# Mutations at the interface of a minibinder and a MaoC-like protein

The starting design was an 89-residue, four-helix minibinder modelled against a MaoC-like domain-containing protein from a Chloroflexota bacterium.

Target sequence: MTSEMQRRQAGVWGCPPVFYLPGGWMGSTESRQAAGLRAPALSGGKHMALQPTFEAVKEGDQLPTVTLNCDSQRLVLWAAGSGDYYQIHYDKDFAQATGLPDRITHGALKHAVLGRMLHEWVGEKGRVQRVACQYRGMDMIDKDLIAKGIITAKRTENGQNLVDLEIWTEDPSGQKTTPGTATVALP

Starting design: MSDKEEFIYLVYEFLANFGGEEYDPESLEAIDRFEEAMDSKNEEEFVSKVKQVMYDSMVKRDYSEEEIEDFMERVDDPLRAYYREFLKE

Modelled complex:
Amino acid sequence: MTSEMQRRQAGVWGCPPVFYLPGGWMGSTESRQAAGLRAPALSGGKHMALQPTFEAVKEGDQLPTVTLNCDSQRLVLWAAGSGDYYQIHYDKDFAQATGLPDRITHGALKHAVLGRMLHEWVGEKGRVQRVACQYRGMDMIDKDLIAKGIITAKRTENGQNLVDLEIWTEDPSGQKTTPGTATVALP
Amino acid sequence: MSDKEEFIYLVYEFLANFGGEEYDPESLEAIDRFEEAMDSKNEEEFVSKVKQVMYDSMVKRDYSEEEIEDFMERVDDPLRAYYREFLKE
């Protein structure tokens, strides 16, 4: 299984290889502290739930999960927004010619779903500082992608209350397809 | 959260995580145009606007006319299905 996946060809259309690079090419290289870019506030949220706080959270706490069904409509729309038009995500014949059973989900989309999980959790007073992941497995089209996270450490750094997490996506069989780490700041 | 808000949020998360320290102006423009297409009055307007965004993007990325035509043929049904399922009122 693993060796067959590693023999898949890189993209033909000038896109970088999207499946696997040492250090998780699709992982975030920087925090959202970068100047000028801020995630839009999630609308429709009735924040009747408590804002998570550094004092209240502990190692081993699990985050609420986030699930996205990666159907063809969402993969096509993701191509439109992201500019990633590589054929393995929309052309079944092309995907099969490269050795895949069918189309697969974009690595960057899986990274974005992990980011969504973190942003929904940290709330208005929290901040996602870093998200990194590796594309260890494929997530097939028309399957649920399930994002999960667990707190691994708490620390104070430069006056910030930081929480480190293990994060990952699972396919419907429970396989961790996109393992990674994250750091957030909590009030 | 609506499907429009979810999609825009996911693309925005992508840009934030892969754009490094600077925005990609073309990606931000494409998101704005795509957001406008999500408010289309009918299916044909939606499909036409989304295809134009993708066309302009693929030309800038040096895709051939044959590659673009093939892509547009393959995405037509998914785009119409998305409109009918999530945008049509």
């Amino acid at each position: 299984m693993t060796s067959e996946m590693q023999r898949r060809q890189a993209g033909v259309w000038g896109c970088p290889p999207v499946f696997y690079l040492p250090g998780g090419w699709m992982g975030s290289t920087e925090s959202r502290q970068a100047a000028g870019l801020r995630a839009p506030a999630l609308s429709g949220g009735k924040h009747m739930a408590l804002q998570p706080t550094f004092e209240a959270v502990k190692e081993g706490d699990q985050l609420p999960t986030v699930t996205l069904n990666c159907d063809s409509q969402r993969l096509v729309l993701w191509a439109a927004g992201s500019g990633d038009y590589y054929q393995i995500h929309y052309d079944k014949d092309f995907a099969q010619a490269t050795g895949l059973p069918d189309r697969i989900t974009h690595g960057a989309l899986k990274h974005a779903v992990l980011g969504r999980m973190l942003h929904e959790w940290v709330g208005e007073k929290g901040r996602v500082q870093r998200v990194a992941c590796q594309y260890r497995g494929m997530d097939m089209i028309d399957k649920d992608l399930i994002a999960k996270g667990i707190i691994t450490a708490k620390r104070t750094e430069n006056g910030q209350n930081l929480v480190d997490l293990e994060i990952w996506t699972e396919d419907p069989s429970g396989q961790k397809t996109t393992p990674g780490t994250a750091t957030v700041a909590l009030p | 959260m609506s499907d429009k808000e979810e999609f825009i949020y996911l693309v925005y998360e992508f840009l934030a995580n892969f754009g490094g320290e600077e925005y990609d102006p073309e990606s931000l423009e494409a998101i704005d145009r795509f957001e406008e297409a999500m408010d289309s009055k009918n299916e044909e307007e939606f499909v036409s606007k989304v295809k134009q965004v993708m066309y302009d993007s693929m030309v800038k990325r040096d895709y051939s006319e044959e590659e673009i035509e093939d892509f547009m043929e393959r995405v037509d049904d998914p785009l119409r299905a998305y409109y009918r399922e999530f945008l049509k009122e």

Helix 1 made the most extensive contact. Its F7, L10, V11 and F14 covered a largely nonpolar target surface that included L77, W78, G81, A108 and A112, while its D3, E6 and E13 paired with target arginines 74, 116 and 32. Helix 3 gathered around target Y85, and helix 4 lay against target Q73, V76, Y90 and D91.

Every structure and outcome described here came from prediction, and binding was never measured. Each variant was built on, and compared with, the incumbent, the best design up to that point.

## 1. Binder positions 21 and 61

The first variant changed E to F at position 21 and R to Y at position 61, and predicted affinity fell. Binder E21 had only grazed target A34, whereas R61 had hydrogen-bonded to the backbone of target G83. Tyrosine may have been unable to reproduce that bond, but the variant could not be placed reliably, so its contacts were unknown.

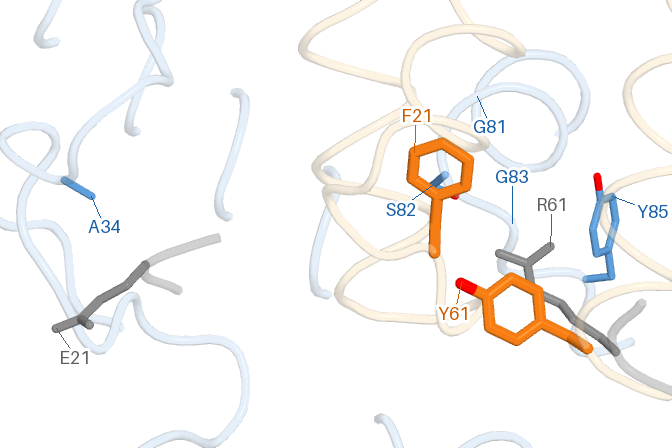
R61Y and E21F overlaid on the incumbent's pose near target A34, G83 and Y85, with old side chains gray, new ones orange and target residues blue. Here and below, any dashes link polar atoms that lie close in one sampled model; only those that persist from model to model count as bonds in the text.

## 2. Binder positions 27 and 67

Changing S to A at position 27 and E to Q at position 67 was predicted to be damaging. Neither original residue had touched the target consistently, and no dependable pose emerged. The contacts left this result unexplained.

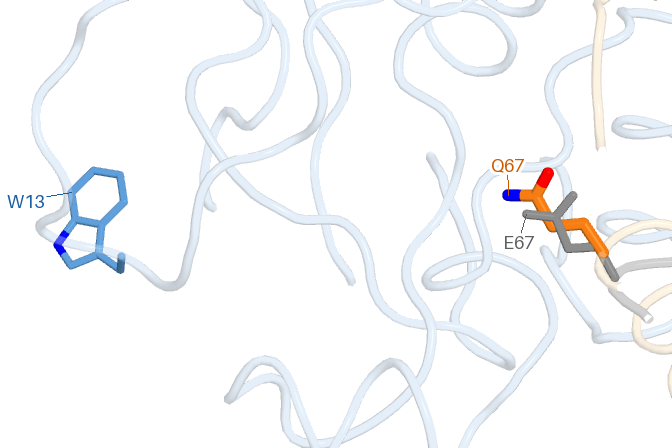
E67Q shown with target W13.

## 3. Binder positions 57 and 74

For S to W at position 57 with R to H at position 74, the predicted effect was negative. Binder S57 had hydrogen-bonded to target Y85, and binder R74 had lain against target Y90 and formed a salt bridge with D91. The new pose was uncertain, but bulky tryptophan and the shorter, mostly neutral histidine were plausibly poor substitutes in those roles.

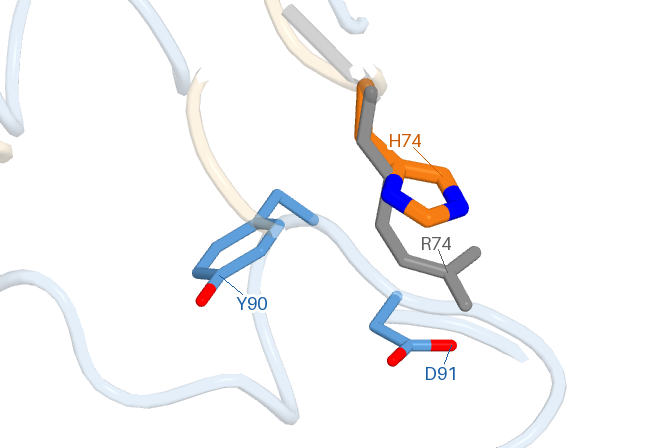
R74H overlaid on the incumbent's pose beside target Y90 and D91.

## 4. Binder positions 5 and 61

With E to D at position 5 and R to K at position 61, predicted affinity rose. Binder D5 gave up the glutamate's hydrogen bond to target S43 and merely brushed P40. Binder K61 lost the backbone bond to target G83 but rested against both G83 and Y85, while binder F7 traded contact with target W78 for R74.

The bond to G83 thus appeared dispensable, and lysine's flexible chain may have suited the neighbouring tyrosine ring. Neither mutation could be credited alone, and both passed into the new incumbent.

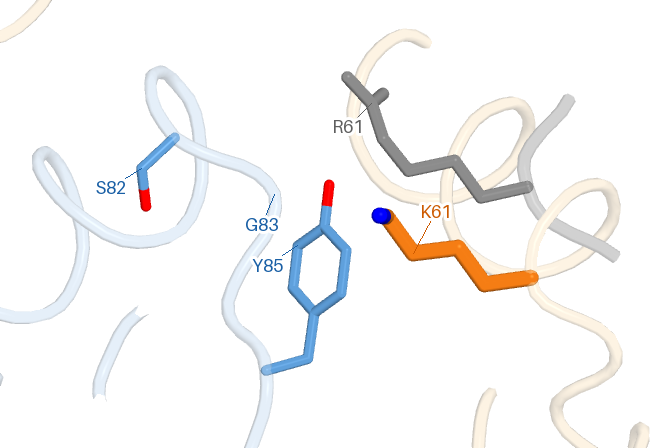
R61K beside target S82, G83 and Y85.

## 5. Binder positions 10, 17 and 20

Three mutations, L to F at position 10, N to R at position 17 and G to Y at position 20, sent predicted affinity sharply down. Binder L10 had nestled among target W78, A112, V113 and R116, N17 had touched target H111, and G20 had no persistent partner. No reliable pose was found. Crowding at position 10 was one possible cause, and losing a flexible loop glycine was another.

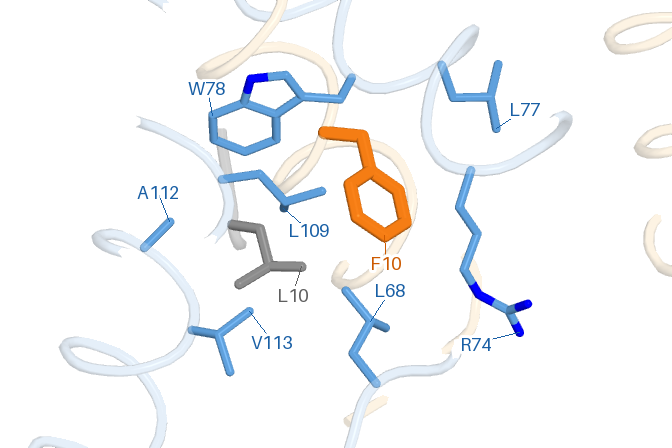
L10F overlaid on the incumbent's pose among target L68, W78, A112 and V113.

## 6. Binder positions 61 and 75

The combination of K to V at position 61 and V to P at position 75 was predicted to be severely damaging. Binder K61 had reached target G83 and Y85, and V75 had met target V76. Although the complex could not be modelled with confidence, valine has less reach than lysine, and proline, lacking a backbone NH, may have disrupted helix 4.

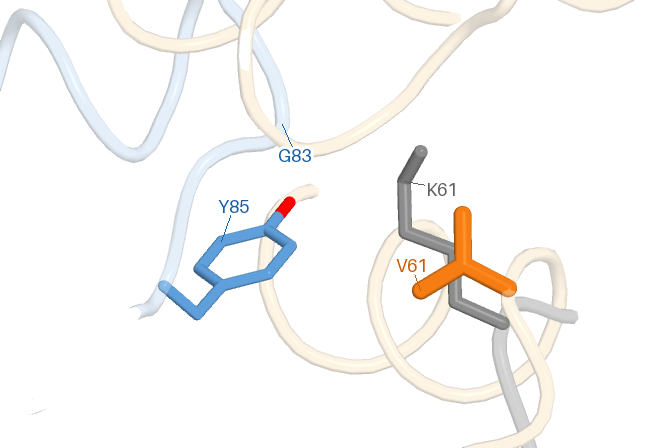
K61V overlaid on the incumbent's pose near target G83 and Y85.

## 7. Binder positions 3 and 22

Predicted affinity fell steeply after D to V at position 3 and E to N at position 22. Binder D3 had made a salt bridge with target R74, which valine cannot form, while E22 had no regular contact. Both mutations removed negative charge facing an arginine-rich target, a possible explanation that the uncertain pose could not confirm.

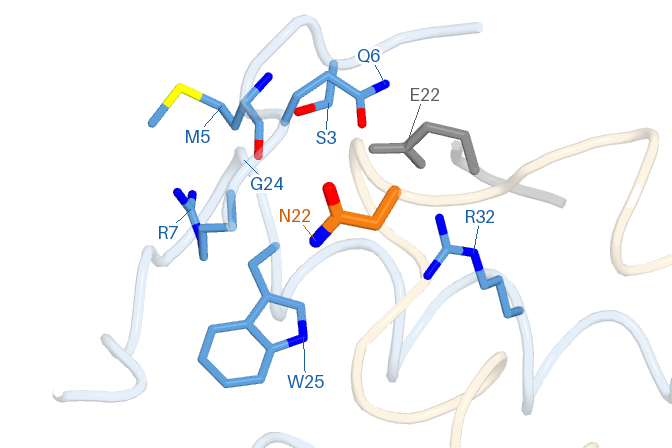
E22N overlaid on the incumbent's pose, with target residues including R7, W25 and R32.

## 8. Binder positions 23 and 71

Mutating Y to S at position 23 and F to V at position 71 had a negative predicted effect. Binder Y23 had leaned on target L37, and F71 on target Y85 and Y90. Replacing both rings with small side chains probably reduced the buried surface, although no trustworthy pose was available to show it.

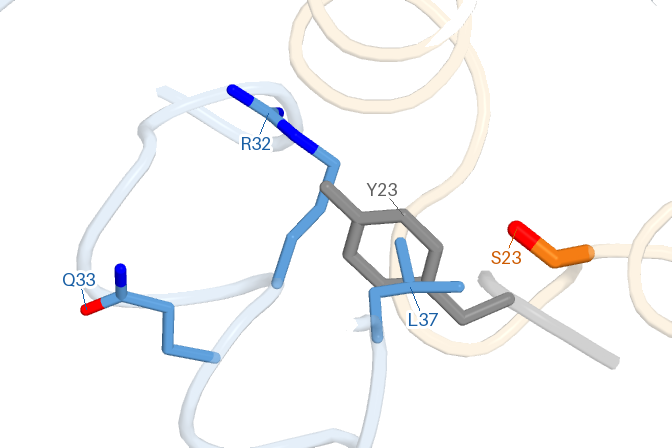
Y23S near target R32, Q33 and L37.

## 9. Binder positions 22 and 58

When E to N at position 22 was paired with M to W at position 58, the predicted effect was strongly negative and the pose unresolved. Binder M58 had sat against target Y85, where a rigid indole might not fit. However, both variants carrying N22 had now fared very poorly, so that mutation remained suspect despite E22 having no stable partner.

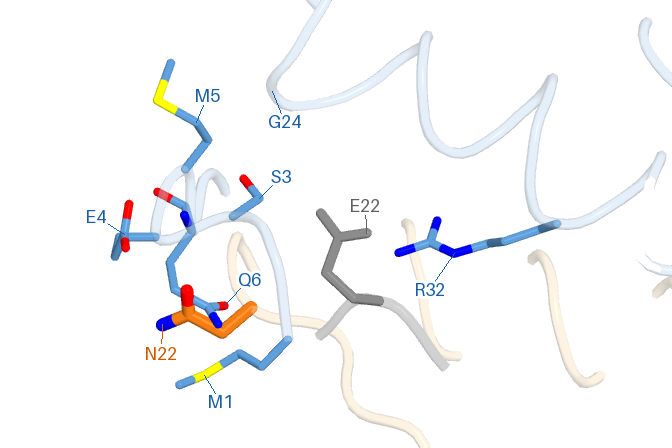
E22N overlaid on the incumbent's pose, with target residues including Q6, G24 and R32.

## 10. Binder positions 11, 12 and 58

This variant combined V to Q at position 11, Y to M at position 12 and M to H at position 58, and was predicted to be highly damaging. Binder V11 had contacted target W78 and G81, Y12 had spanned the target loop from L37 to P40, and M58 had met target Y85. No pose was dependable. Placing polar groups at two nonpolar contacts, or removing the broad tyrosine ring, could each have contributed.

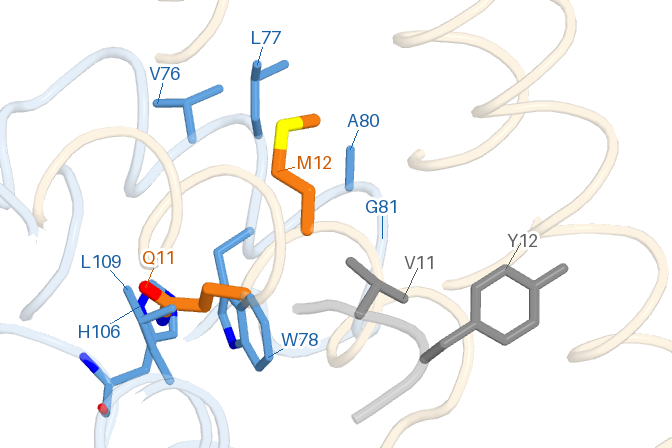
V11Q and Y12M overlaid on the incumbent's pose, with target L77, W78 and G81.

## 11. Binder positions 11 and 50

The mutations V to L at position 11 and V to A at position 50 were predicted to be tolerated, leaving affinity about level. Binder L11 kept the contacts with target W78 and G81, suggesting room for a slightly larger aliphatic group, and A50 lost only a marginal contact with target A80. Gains elsewhere, including a hydrogen bond from binder N17 to target S31, came with losses at binder Y9, L10 and Y12. Neither mutation was retained.

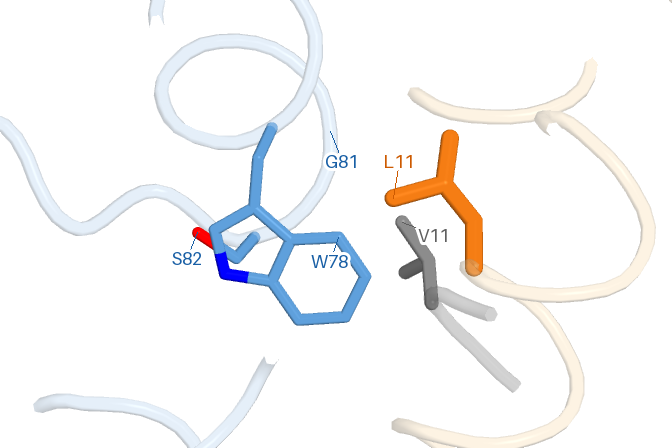
V11L against target W78, G81 and S82.

## 12. Binder position 28

A single mutation, L to Q at position 28, raised predicted affinity greatly. The leucine in helix 2 had made no lasting contact, whereas the glutamine lay against target R38 and hydrogen-bonded to its backbone. An amide can satisfy exposed backbone groups as leucine cannot, and it probably helped secure this target loop.

Binder D5 also bonded to the backbone of target S43, and F7 regained target W78, although binder F18 left target A108. The variant became the incumbent.

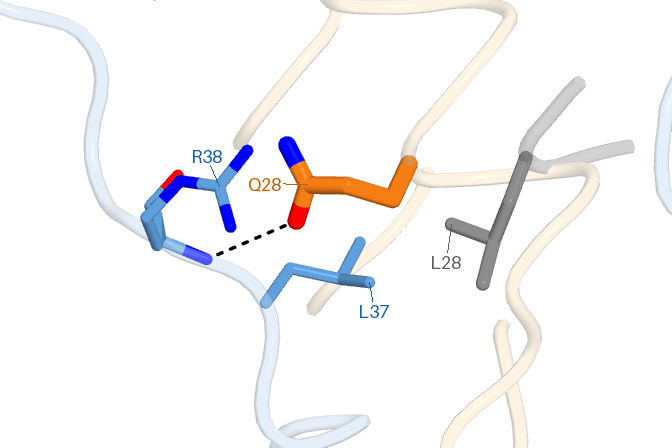
L28Q beside target L37 and R38.

## 13. Binder positions 64, 70 and 83

Together, S to T at position 64, D to Y at position 70 and Y to F at position 83 were predicted to be advantageous. Binder D70 had sat close to the like-charged target D91, and Y70 replaced that likely repulsion with a hydrogen bond. Neither T64 nor F83 engaged the target consistently, and binder K61 and D62 lost polar contacts with target G11 and R7, respectively.

Position 70 offered the clearest explanation but was not tested alone. All three mutations were carried forward.

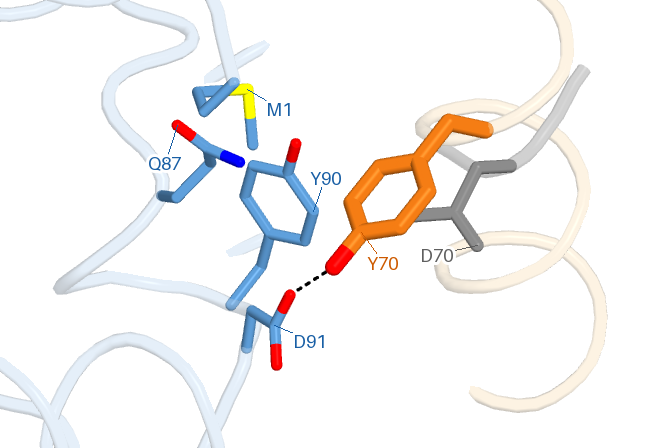
D70Y near target Q87, Y90 and D91.

## 14. Binder positions 10, 16 and 63

Predicted affinity dropped heavily with L to F at position 10, A to M at position 16 and Y to F at position 63. Binder L10 had contacted target A112, V113 and R116, A16 had skimmed target R32, A34 and L37, and Y63 had touched target Q9 and Y85. The pose was indeterminate. A second large decline with F10 was consistent with limited space there, though other mutations accompanied it both times.

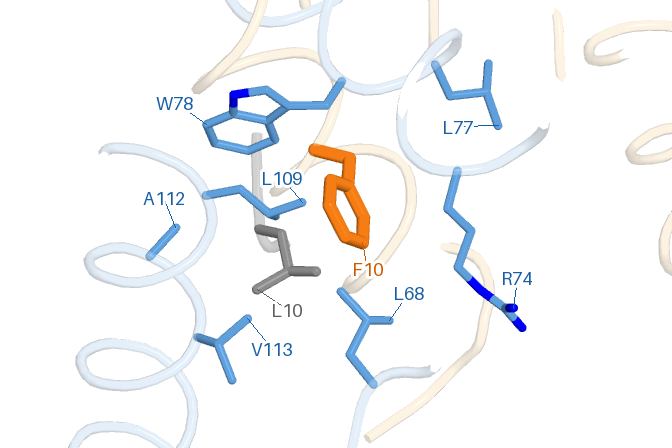
L10F overlaid on the incumbent's pose among target L77, W78, L109 and V113.

## 15. Binder position 78

On its own, P to D at position 78 was predicted to be tolerated, with essentially unchanged affinity. The aspartate in helix 4 preserved the proline's contacts with target Q73 and V76 and added a hydrogen bond to target S72. The backbone of binder Y82 also bonded to target Q73. The cost of stripping water from a charged group may have offset these gains, and the incumbent stood.

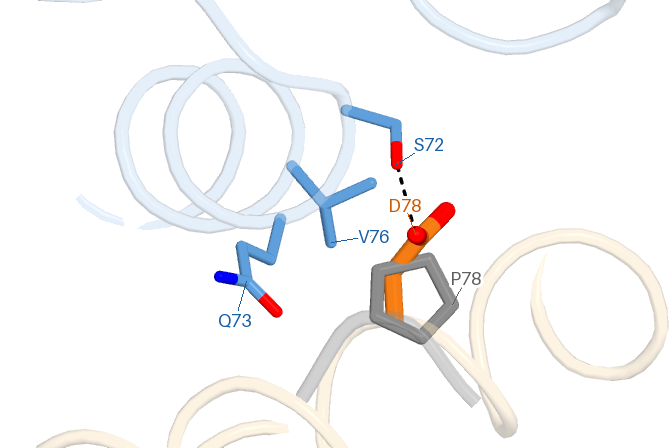
P78D beside target S72, Q73 and V76.

## 16. Binder positions 7 and 78

Combining F to M at position 7 with P to D at position 78 had a positive predicted effect. Binder M7 met the same target residues as the phenylalanine, R74, L77 and W78, and D78 again bonded to target S72. Binder F46 gained contact with target L77, while binder E13 ceased to pack against target H119.

Since D78 alone had been neutral, the comparison pointed to methionine, at least alongside D78. Its flexible chain perhaps fitted the same surface more closely. Both mutations entered the incumbent.

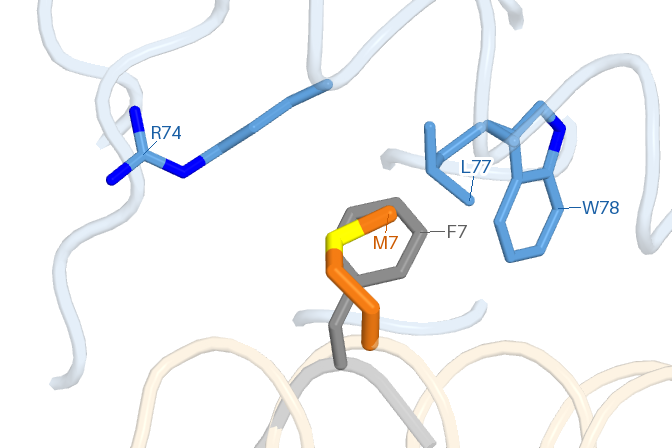
F7M against target R74, L77 and W78.

## 17. Binder positions 13, 54 and 78

The set of E to K at position 13, M to L at position 54 and D to E at position 78 was predicted to be very damaging. Binder E13 had contacted target A112 and G115 and hydrogen-bonded to H119, whereas K13 only rested on H119. Binder L54 retained target A80 and Y85, and E78 bonded to target Q73 instead of S72.

The binder shifted, and its D5, M7 and I8 lost contacts with target S43, W78 and P40, respectively. Charge reversal near target R32 and R116 was a plausible cause, though not isolated. These mutations were discarded.

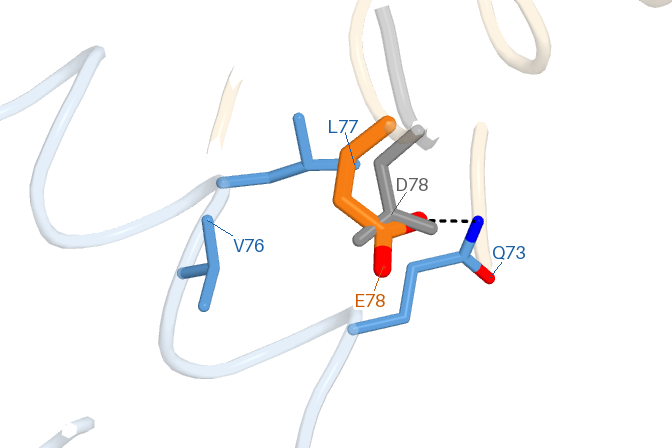
D78E near target Q73, V76 and L77, with the earlier binder overlaid on the new pose.

## The final design and what the target favored

Variant 16 was the best design overall, with a confidently modelled interface and much higher predicted affinity than the start. It carried D5, M7, Q28, K61, T64, Y70, D78 and F83.

Final sequence: MSDKDEMIYLVYEFLANFGGEEYDPESQEAIDRFEEAMDSKNEEEFVSKVKQVMYDSMVKKDYTEEEIEYFMERVDDDLRAYFREFLKE

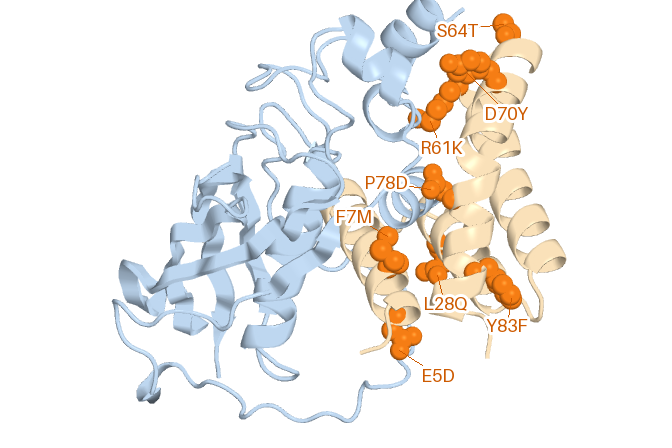
The final complex, with the target pale blue, the binder pale orange and side chains differing from the start as orange spheres.

The predictions favored a nonpolar face on binder helix 1 against the target surface around W78 and A112: methionine at 7, leucine at 10, valine or leucine at 11, and the untested phenylalanine at 14. Around it, the best design kept acidic residues at binder positions 3, 6 and 13, facing target R74, R116 and H119. The target loop around R38 was met by binder tyrosines 12 and 23 and by glutamine at 28, the clearest single predicted gain.

At target Y85 and Y90, the preferred binder had a small hydroxyl at 57, flexible chains at 54, 58 and 61, and an aromatic ring at 71. Target D91 was best partnered by binder arginine at 74 and a neutral hydrogen-bond donor at 70.

The predictions argued against extra bulk at binder positions 10, 57 and 58, proline at 75, smaller side chains at 23 and 71, and loss of negative charge at 3, 13 and 22. Because these mutations all occurred in combinations, each remained a tentative warning.